The target is a DUF4248 domain-containing protein from Parabacteroides.

Target sequence: MKPTTYSMKELSAMYFPHSSIRSAGVQLKRWFVYNKPLMQALTDAGYYNGQKILTPKQVTLVFDYLGEP

Starting nanobody, numbered sequentially like the target: QVQLQESGGGLVQAGGSLRLSCTASGRTDIIVSVGWFRQAPGKDREFVAAIRFVRGRTDNAGSVKGRFTISRDNAKNTVYLQMNSLKPEDTAVYYCAAGFTALTRKEEDYEYWGQGTQVTVSS

The predicted pose of the binder on its target:
Amino acid sequence: MKPTTYSMKELSAMYFPHSSIRSAGVQLKRWFVYNKPLMQALTDAGYYNGQKILTPKQVTLVFDYLGEP
Amino acid sequence: QVQLQESGGGLVQAGGSLRLSCTASGRTDIIVSVGWFRQAPGKDREFVAAIRFVRGRTDNAGSVKGRFTISRDNAKNTVYLQMNSLKPEDTAVYYCAAGFTALTRKEEDYEYWGQGTQVTVSS
């Protein structure tokens, strides 16, 4: 297991490589909102609206729920 | 907000093939993955296969591995389950389900469900 940080911009581009940076970010945040268990787990791990860089724990949660990009 | 419609079920001889379709409508942009489940008479509903939309990764239950292939056509908002080498024990109602979590086998992780399509495999 490798702890890794990623920015929201980096994750969005990894998930949506054919979208603009802005569109990819909107889509990733939409996936967060609709996945209530993920959003709760992220929030419990300190995630807040507007956060730009995710901690390794938060990145692991994203990959666990949405799959590796 | 998302509606799912299965089709392609029917009666087939053992050893035969069928392709099931699951067409999504409504707010399809929120879907992360689609799965197929089945329920045989007198049994609990069980996981069959799932596909996630990012990079098209798939997960198949051991009992159908090598025989069933899940795929999707983004242009048609449709997920397919190609079922080959069918056996009488594959007889069940097949349900498609859509959810927000990638590649999960848990029914509770799927938010939207179709009505089901009957597949009957005769000896």

The structures here are computed, and so is each verdict on whether binding rises, falls or holds, with nothing measured.

The first step is R55G in the binder's CDR2, where the arginine rests against the target's P69 and hydrogen bonds to its backbone. The predicted effect is negative, and the starting design remains the parent. The variant has no reliable pose, so its contacts can't be read. Glycine has no side chain to lay against a proline ring and also makes a loop more flexible, either of which could account for the loss.

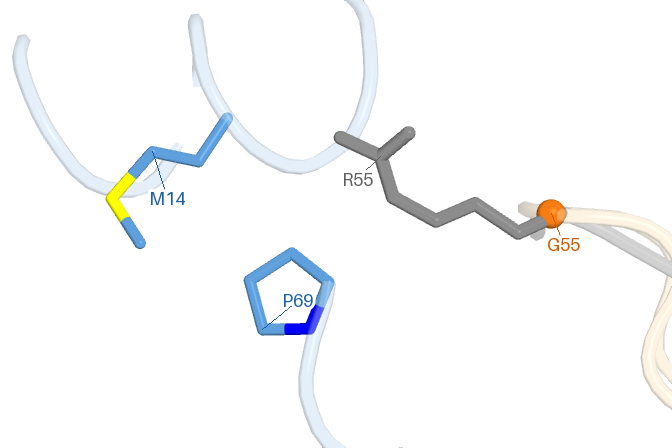
R55G near the target's M14 and P69, with the old side chain in gray, the new one in orange and target residues in blue. These views use one predicted model apiece and draw its polar contacts as dashes; the text follows the consensus of the predictions, so the two can differ.

Next comes R52N, also in CDR2. This arginine lies against the target's G67 and hydrogen bonds to the backbone of E68. Here too the predicted effect is negative, so the swap is dropped. The model can't place the variant with confidence, which leaves the cause open. All we learn is that asparagine is a poor substitute in this parent.

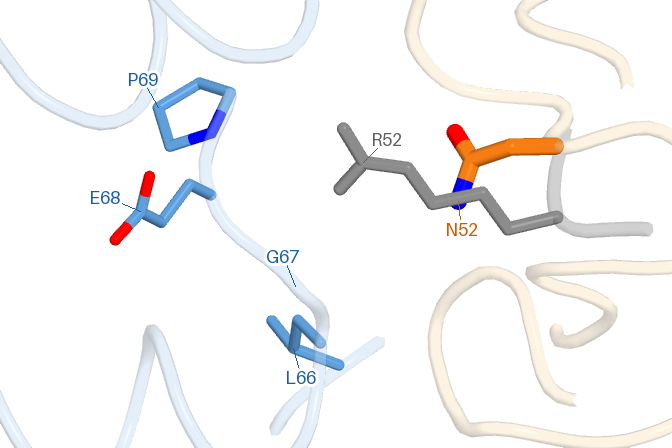
R52N beside the target's L66, G67, E68 and P69.

Over in CDR1, D29L replaces an aspartate that forms a salt bridge with the target's R30 and uses its own backbone to hydrogen bond to the target's Q27. The predicted effect is neutral, and the parent keeps D29. Leucine gives up the salt bridge, but its backbone still bonds to Q27 and now to the target's W31 as well. Since backbone bonds need no particular side chain, they may be what matters most at this position.

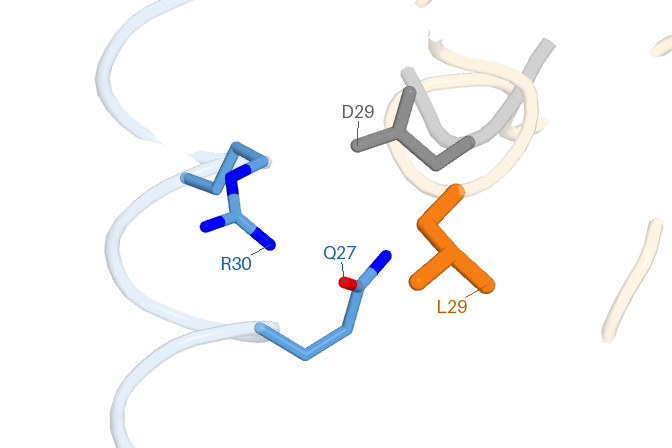
D29L with the target's Q27 and R30.

The next step combines R27Q in CDR1 with A102S in CDR3. The binder's R27 hydrogen bonds to the target's Y34 while sitting near the target's R30, another positive charge. Its A102 touches the target's L66 and makes a backbone-to-backbone hydrogen bond with Y65. Together the swaps have a positive predicted effect, and this variant becomes the parent.

The new glutamine keeps the bond to Y34, and the serine keeps the alanine's contacts, while the binder's I30 loses touch with the target's R30. Removing charge repulsion without sacrificing a hydrogen bond is a plausible explanation. Neither swap is tested alone, though, so the credit can't be assigned.

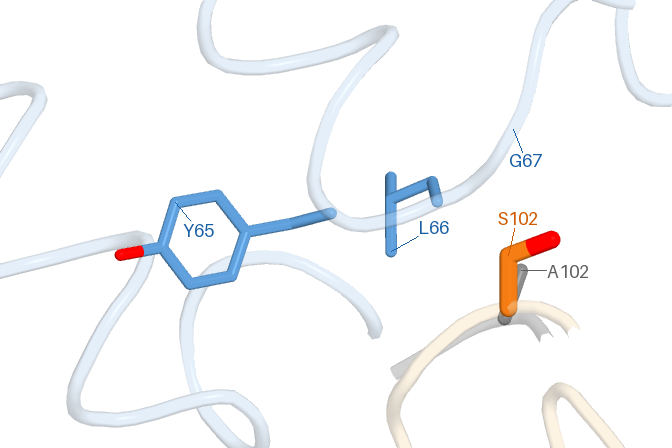
A102S, one of this step's two swaps, with the target's Y65, L66 and G67.

S102T then adds a methyl group to that serine, which sits against the target's L66 and is bonded backbone to backbone with Y65. The predicted effect is positive, and T102 is carried forward. Threonine retains those contacts and also packs against Y65, and the binder's neighboring T101 picks up a hydrogen bond to the Y65 backbone. The methyl probably fills a little spare room, and a beta-branched residue may also help steady the loop.

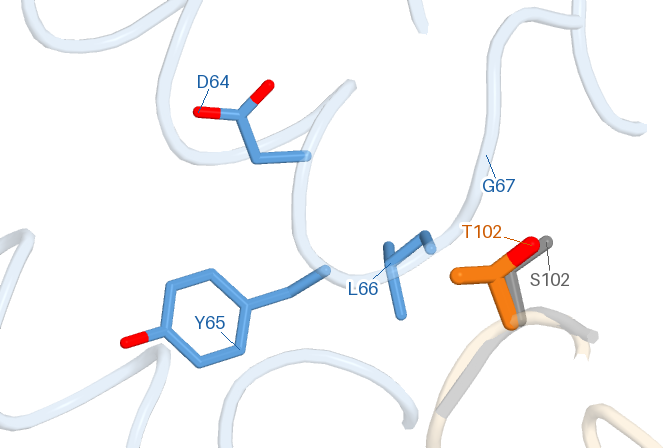
S102T among the target's D64, Y65, L66 and G67.

Back in CDR2, the swap is R52F. In the current parent, the arginine touches the target's G67 and hydrogen bonds to the backbone of L66, G67 and E68. The predicted effect is strongly negative, and the parent is unchanged. No trustworthy pose emerges, so any reason is a guess. A rigid, bulky ring may simply fit badly beside this stretch of polar backbone.

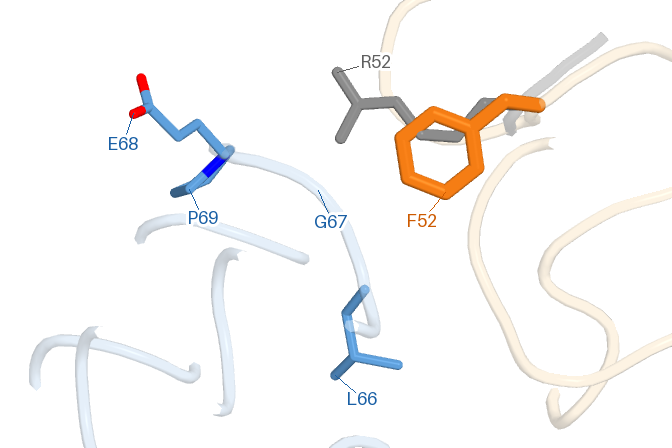
R52F alongside the target's L66, G67, E68 and P69.

R55P puts proline in place of the arginine that contacts the target's P69 and hydrogen bonds to its backbone. This has a large negative predicted effect and is discarded. Proline still touches P69, but the hydrogen bond is gone. Nearby, the binder's V54 comes away from P69, and its R52 loses the bonds to the L66 and G67 backbone. Proline restricts backbone geometry, so it likely reshapes CDR2. With glycine also unfavorable, this position seems to need a longer side chain, an ordinary backbone, or both.

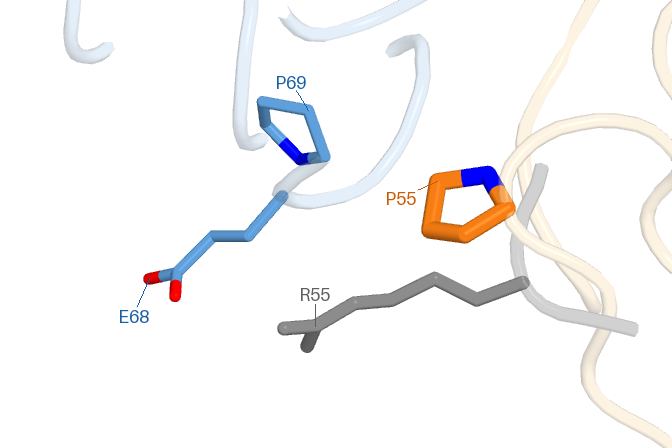
R55P next to the target's E68 and P69.

In CDR1, V32G removes a valine that leans on the target's W31. The predicted effect is strongly negative, so the valine stays. The variant's placement is too uncertain to give contacts. A reasonable inference is that valine both covers part of the tryptophan's nonpolar surface and supports the loop's shape, and glycine can do neither.

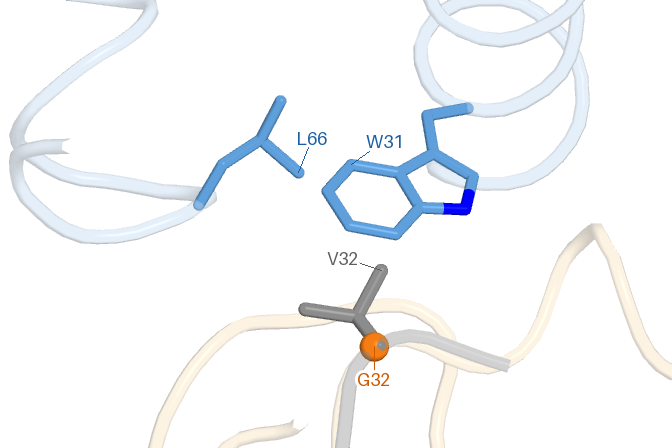
V32G with the target's W31 and L66, the variant overlaid on the parent's pose.

D29S returns to the binder's aspartate, which now has backbone hydrogen bonds to the target's Q27 and W31 along with its salt bridge to R30. Predicted binding is essentially unchanged, and the swap isn't adopted. Serine preserves the backbone bonds and replaces the salt bridge with a hydrogen bond to R30. Elsewhere, the binder's R52 lets go of the L66 and G67 backbone. As with leucine, the negative charge looks dispensable, perhaps because water competes for an exposed salt bridge.

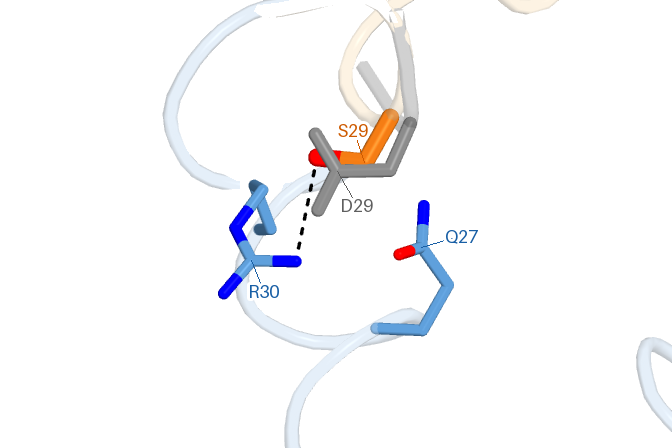
D29S with the target's Q27 and R30.

The following step is F53V, at a CDR2 phenylalanine with no consistent contact with the target. The predicted effect comes out positive, making this the new parent. Valine has no consistent target contact in this model either, so the contacts don't explain the gain. The smaller residue might help CDR2 settle into a suitable shape, but that is speculation.

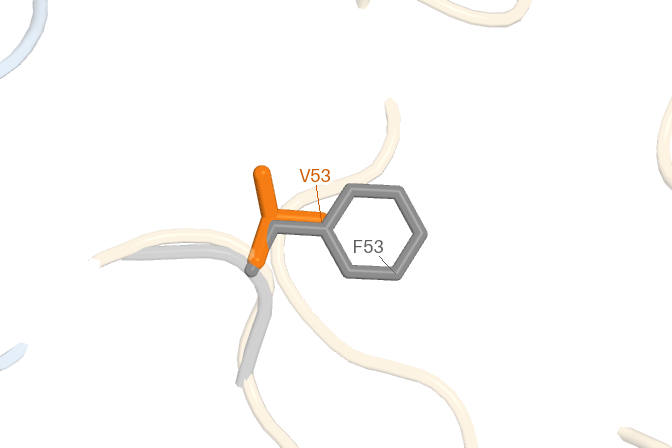
F53V, with no target residue near enough to be drawn.

I30L and V32P are made together in CDR1. The binder's I30 rests on the target's Y34, and its V32 on the target's W31 and L66. For the pair, the predicted effect is strongly negative, and neither is kept.

The binder shifts on the target. Leucine leaves Y34 for the target's Q27 and R30 and makes a backbone hydrogen bond to W31, while proline holds on to W31 but not L66. The binder's D29 loses its salt bridge and its bond to W31, and R52 loses its bond to the E68 backbone. CDR2 gains some packing against the target's L66, G67 and E68, evidently too little to compensate. A distorted CDR1 could explain this, though the two swaps can't be separated.

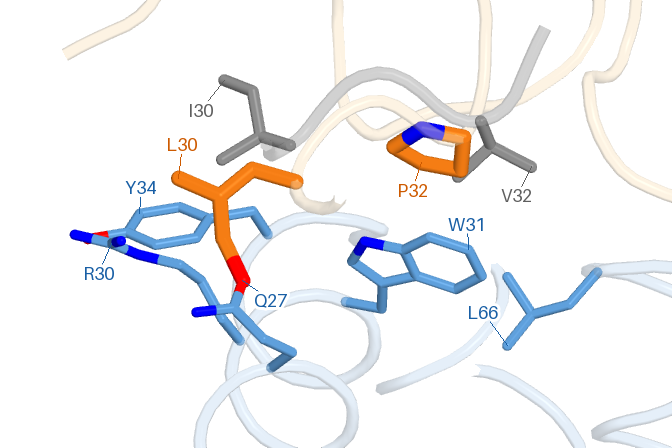
I30L and V32P with the target's Q27, R30, W31, Y34 and L66.

D29E lengthens the binder's acidic side chain by one carbon. The aspartate packs against the target's R30 and forms a salt bridge with it, and its backbone bonds to Q27 and W31. The predicted effect is negative, so D29 remains. Glutamate keeps the backbone bonds and packs against the target's Q27 and R30, and the binder's I30 touches R30 again, but the salt bridge disappears. That loss alone is an unconvincing reason, because leucine and serine do without it. The longer side chain may instead bring its charge close to the target without a well-placed partner.

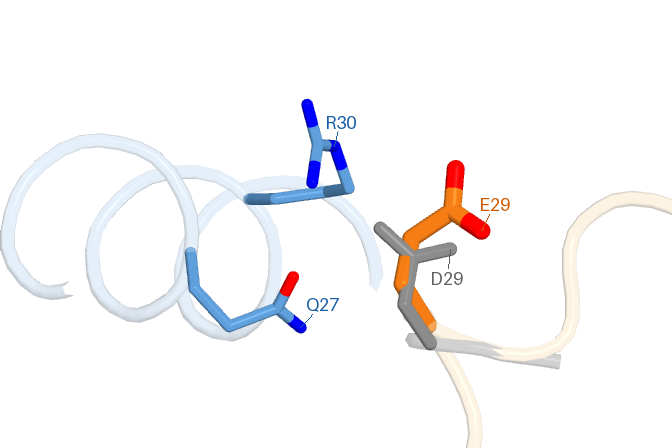
D29E with the target's Q27 and R30.

In CDR3, T102F replaces a threonine that now nestles against the target's Y65, L66 and G67 and bonds backbone to backbone with Y65. A large negative effect is predicted, and the threonine stays. Phenylalanine keeps the backbone bond and the contacts with L66 and G67, but no longer packs against Y65. CDR2 is disturbed too: the binder's R52 leaves G67, and its V54 trades the target's Y15 and P69 for F16. The space that accommodates a methyl group is probably too small for a ring.

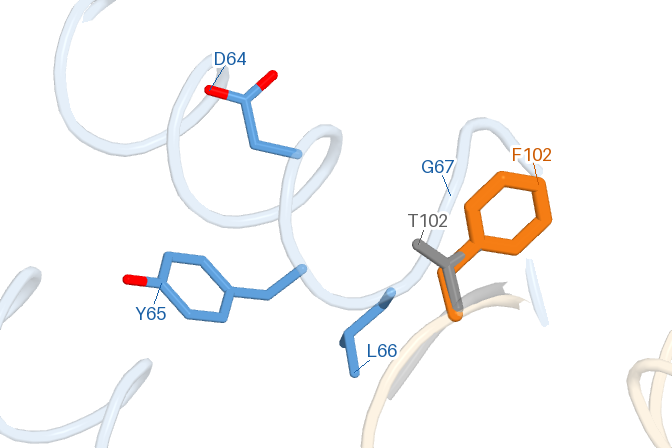
T102F among the target's D64, Y65, L66 and G67.

Next door, T101Y changes the binder threonine that hydrogen bonds to the backbone of the target's Y65. Its predicted effect is strongly negative, so the parent stands. Tyrosine packs against the target's P37 and Y65 but loses the hydrogen bond, and the binder's R55 loses its bond to the P69 backbone. Threonine holds its hydroxyl close to the main chain, whereas tyrosine's sits at the far end of a ring, likely out of position for the same job.

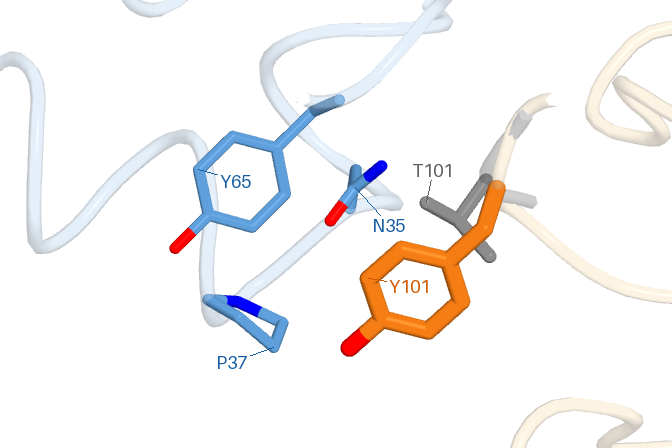
T101Y with the target's N35, P37 and Y65.

R52S shortens the CDR2 arginine, which in this parent touches the target's G67 and hydrogen bonds to the E68 backbone. The predicted effect is positive, and the variant takes over as parent. Serine makes no lasting contact with the target, but the binder's R57 now bonds to the E68 backbone. The binder's D29 also gains packing against the target's Q27, while V32 comes off L66 and V54 off P69.

A very small residue at 52 may leave room for R57 to take over the bond. Asparagine and phenylalanine are larger and might not allow that, although they were tried in earlier parents, so the comparison is imperfect.

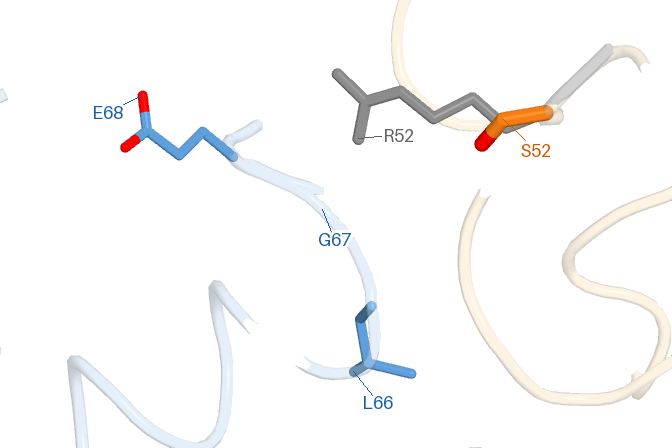
R52S near the target's L66, G67 and E68.

R57F then replaces the binder arginine that has picked up the bond to the target's E68 backbone. The predicted effect is strongly negative, and R57 is retained. Phenylalanine finds no stable contact with the target, and the binder's T101 switches its hydrogen bond from the Y65 backbone to the target's N35. The ring can't donate a hydrogen bond, so the result supports the idea that R57 has taken on a useful role.

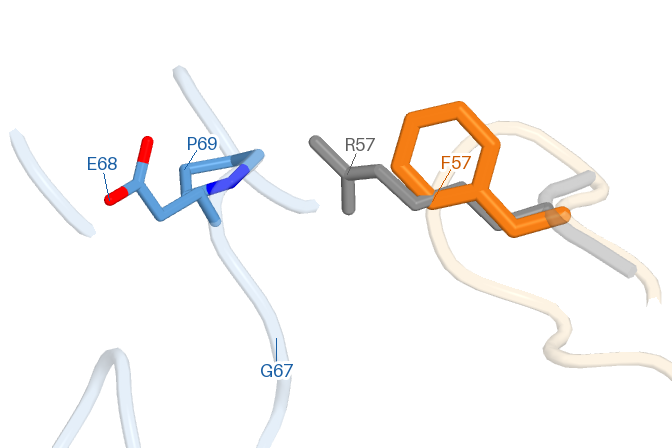
R57F beside the target's G67, E68 and P69.

The best design overall is the R52S variant, which differs from the start by R27Q, R52S, F53V and A102T. It is predicted to bind far better than the starting nanobody, and its interface is modelled with confidence.

Final sequence: QVQLQESGGGLVQAGGSLRLSCTASGQTDIIVSVGWFRQAPGKDREFVAAISVVRGRTDNAGSVKGRFTISRDNAKNTVYLQMNSLKPEDTAVYYCAAGFTTLTRKEEDYEYWGQGTQVTVSS

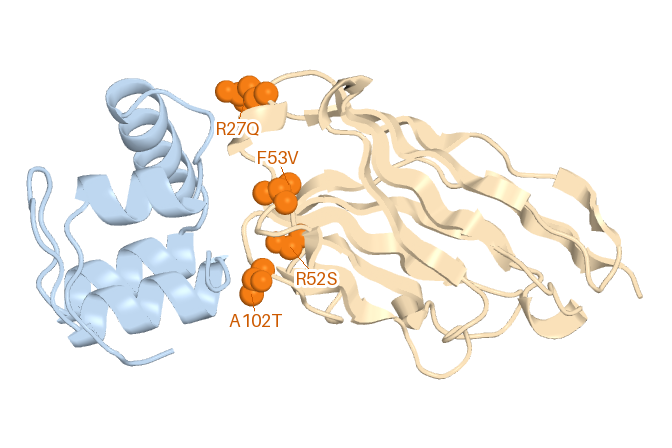
The whole final complex, with the target in pale blue, the binder in pale orange and the side chains that differ from the start as orange spheres.

Against this target, the predictions favor modest nonpolar side chains around its aromatic residues. In the final model, the binder's V32, V53 and V54 gather on the target's W31, with V54 also reaching Y15. The binder's I30 and F100 cover the target's Y34, and F100 also engages N35. Positions 54 and 100 are never varied, so their preferences are untested. A neutral glutamine at binder position 27 keeps the bond to Y34 without putting a positive charge near the target's R30, though its benefit is seen only in a paired swap. Position 29 appears to work mainly through its backbone, accepting aspartate, serine or leucine but doing worse with glutamate.

Along the target's Y65 to P69, the predictions favor hydrogen bonds to the backbone and a close fit. That means threonines at binder positions 101 and 102, arginine at 55 against P69, and arginine at 57 reaching E68, with a small serine at 52. They argue against aromatic rings at 52, 57, 101 and 102, glycine at 32 or 55, proline at 55, and the I30L and V32P combination.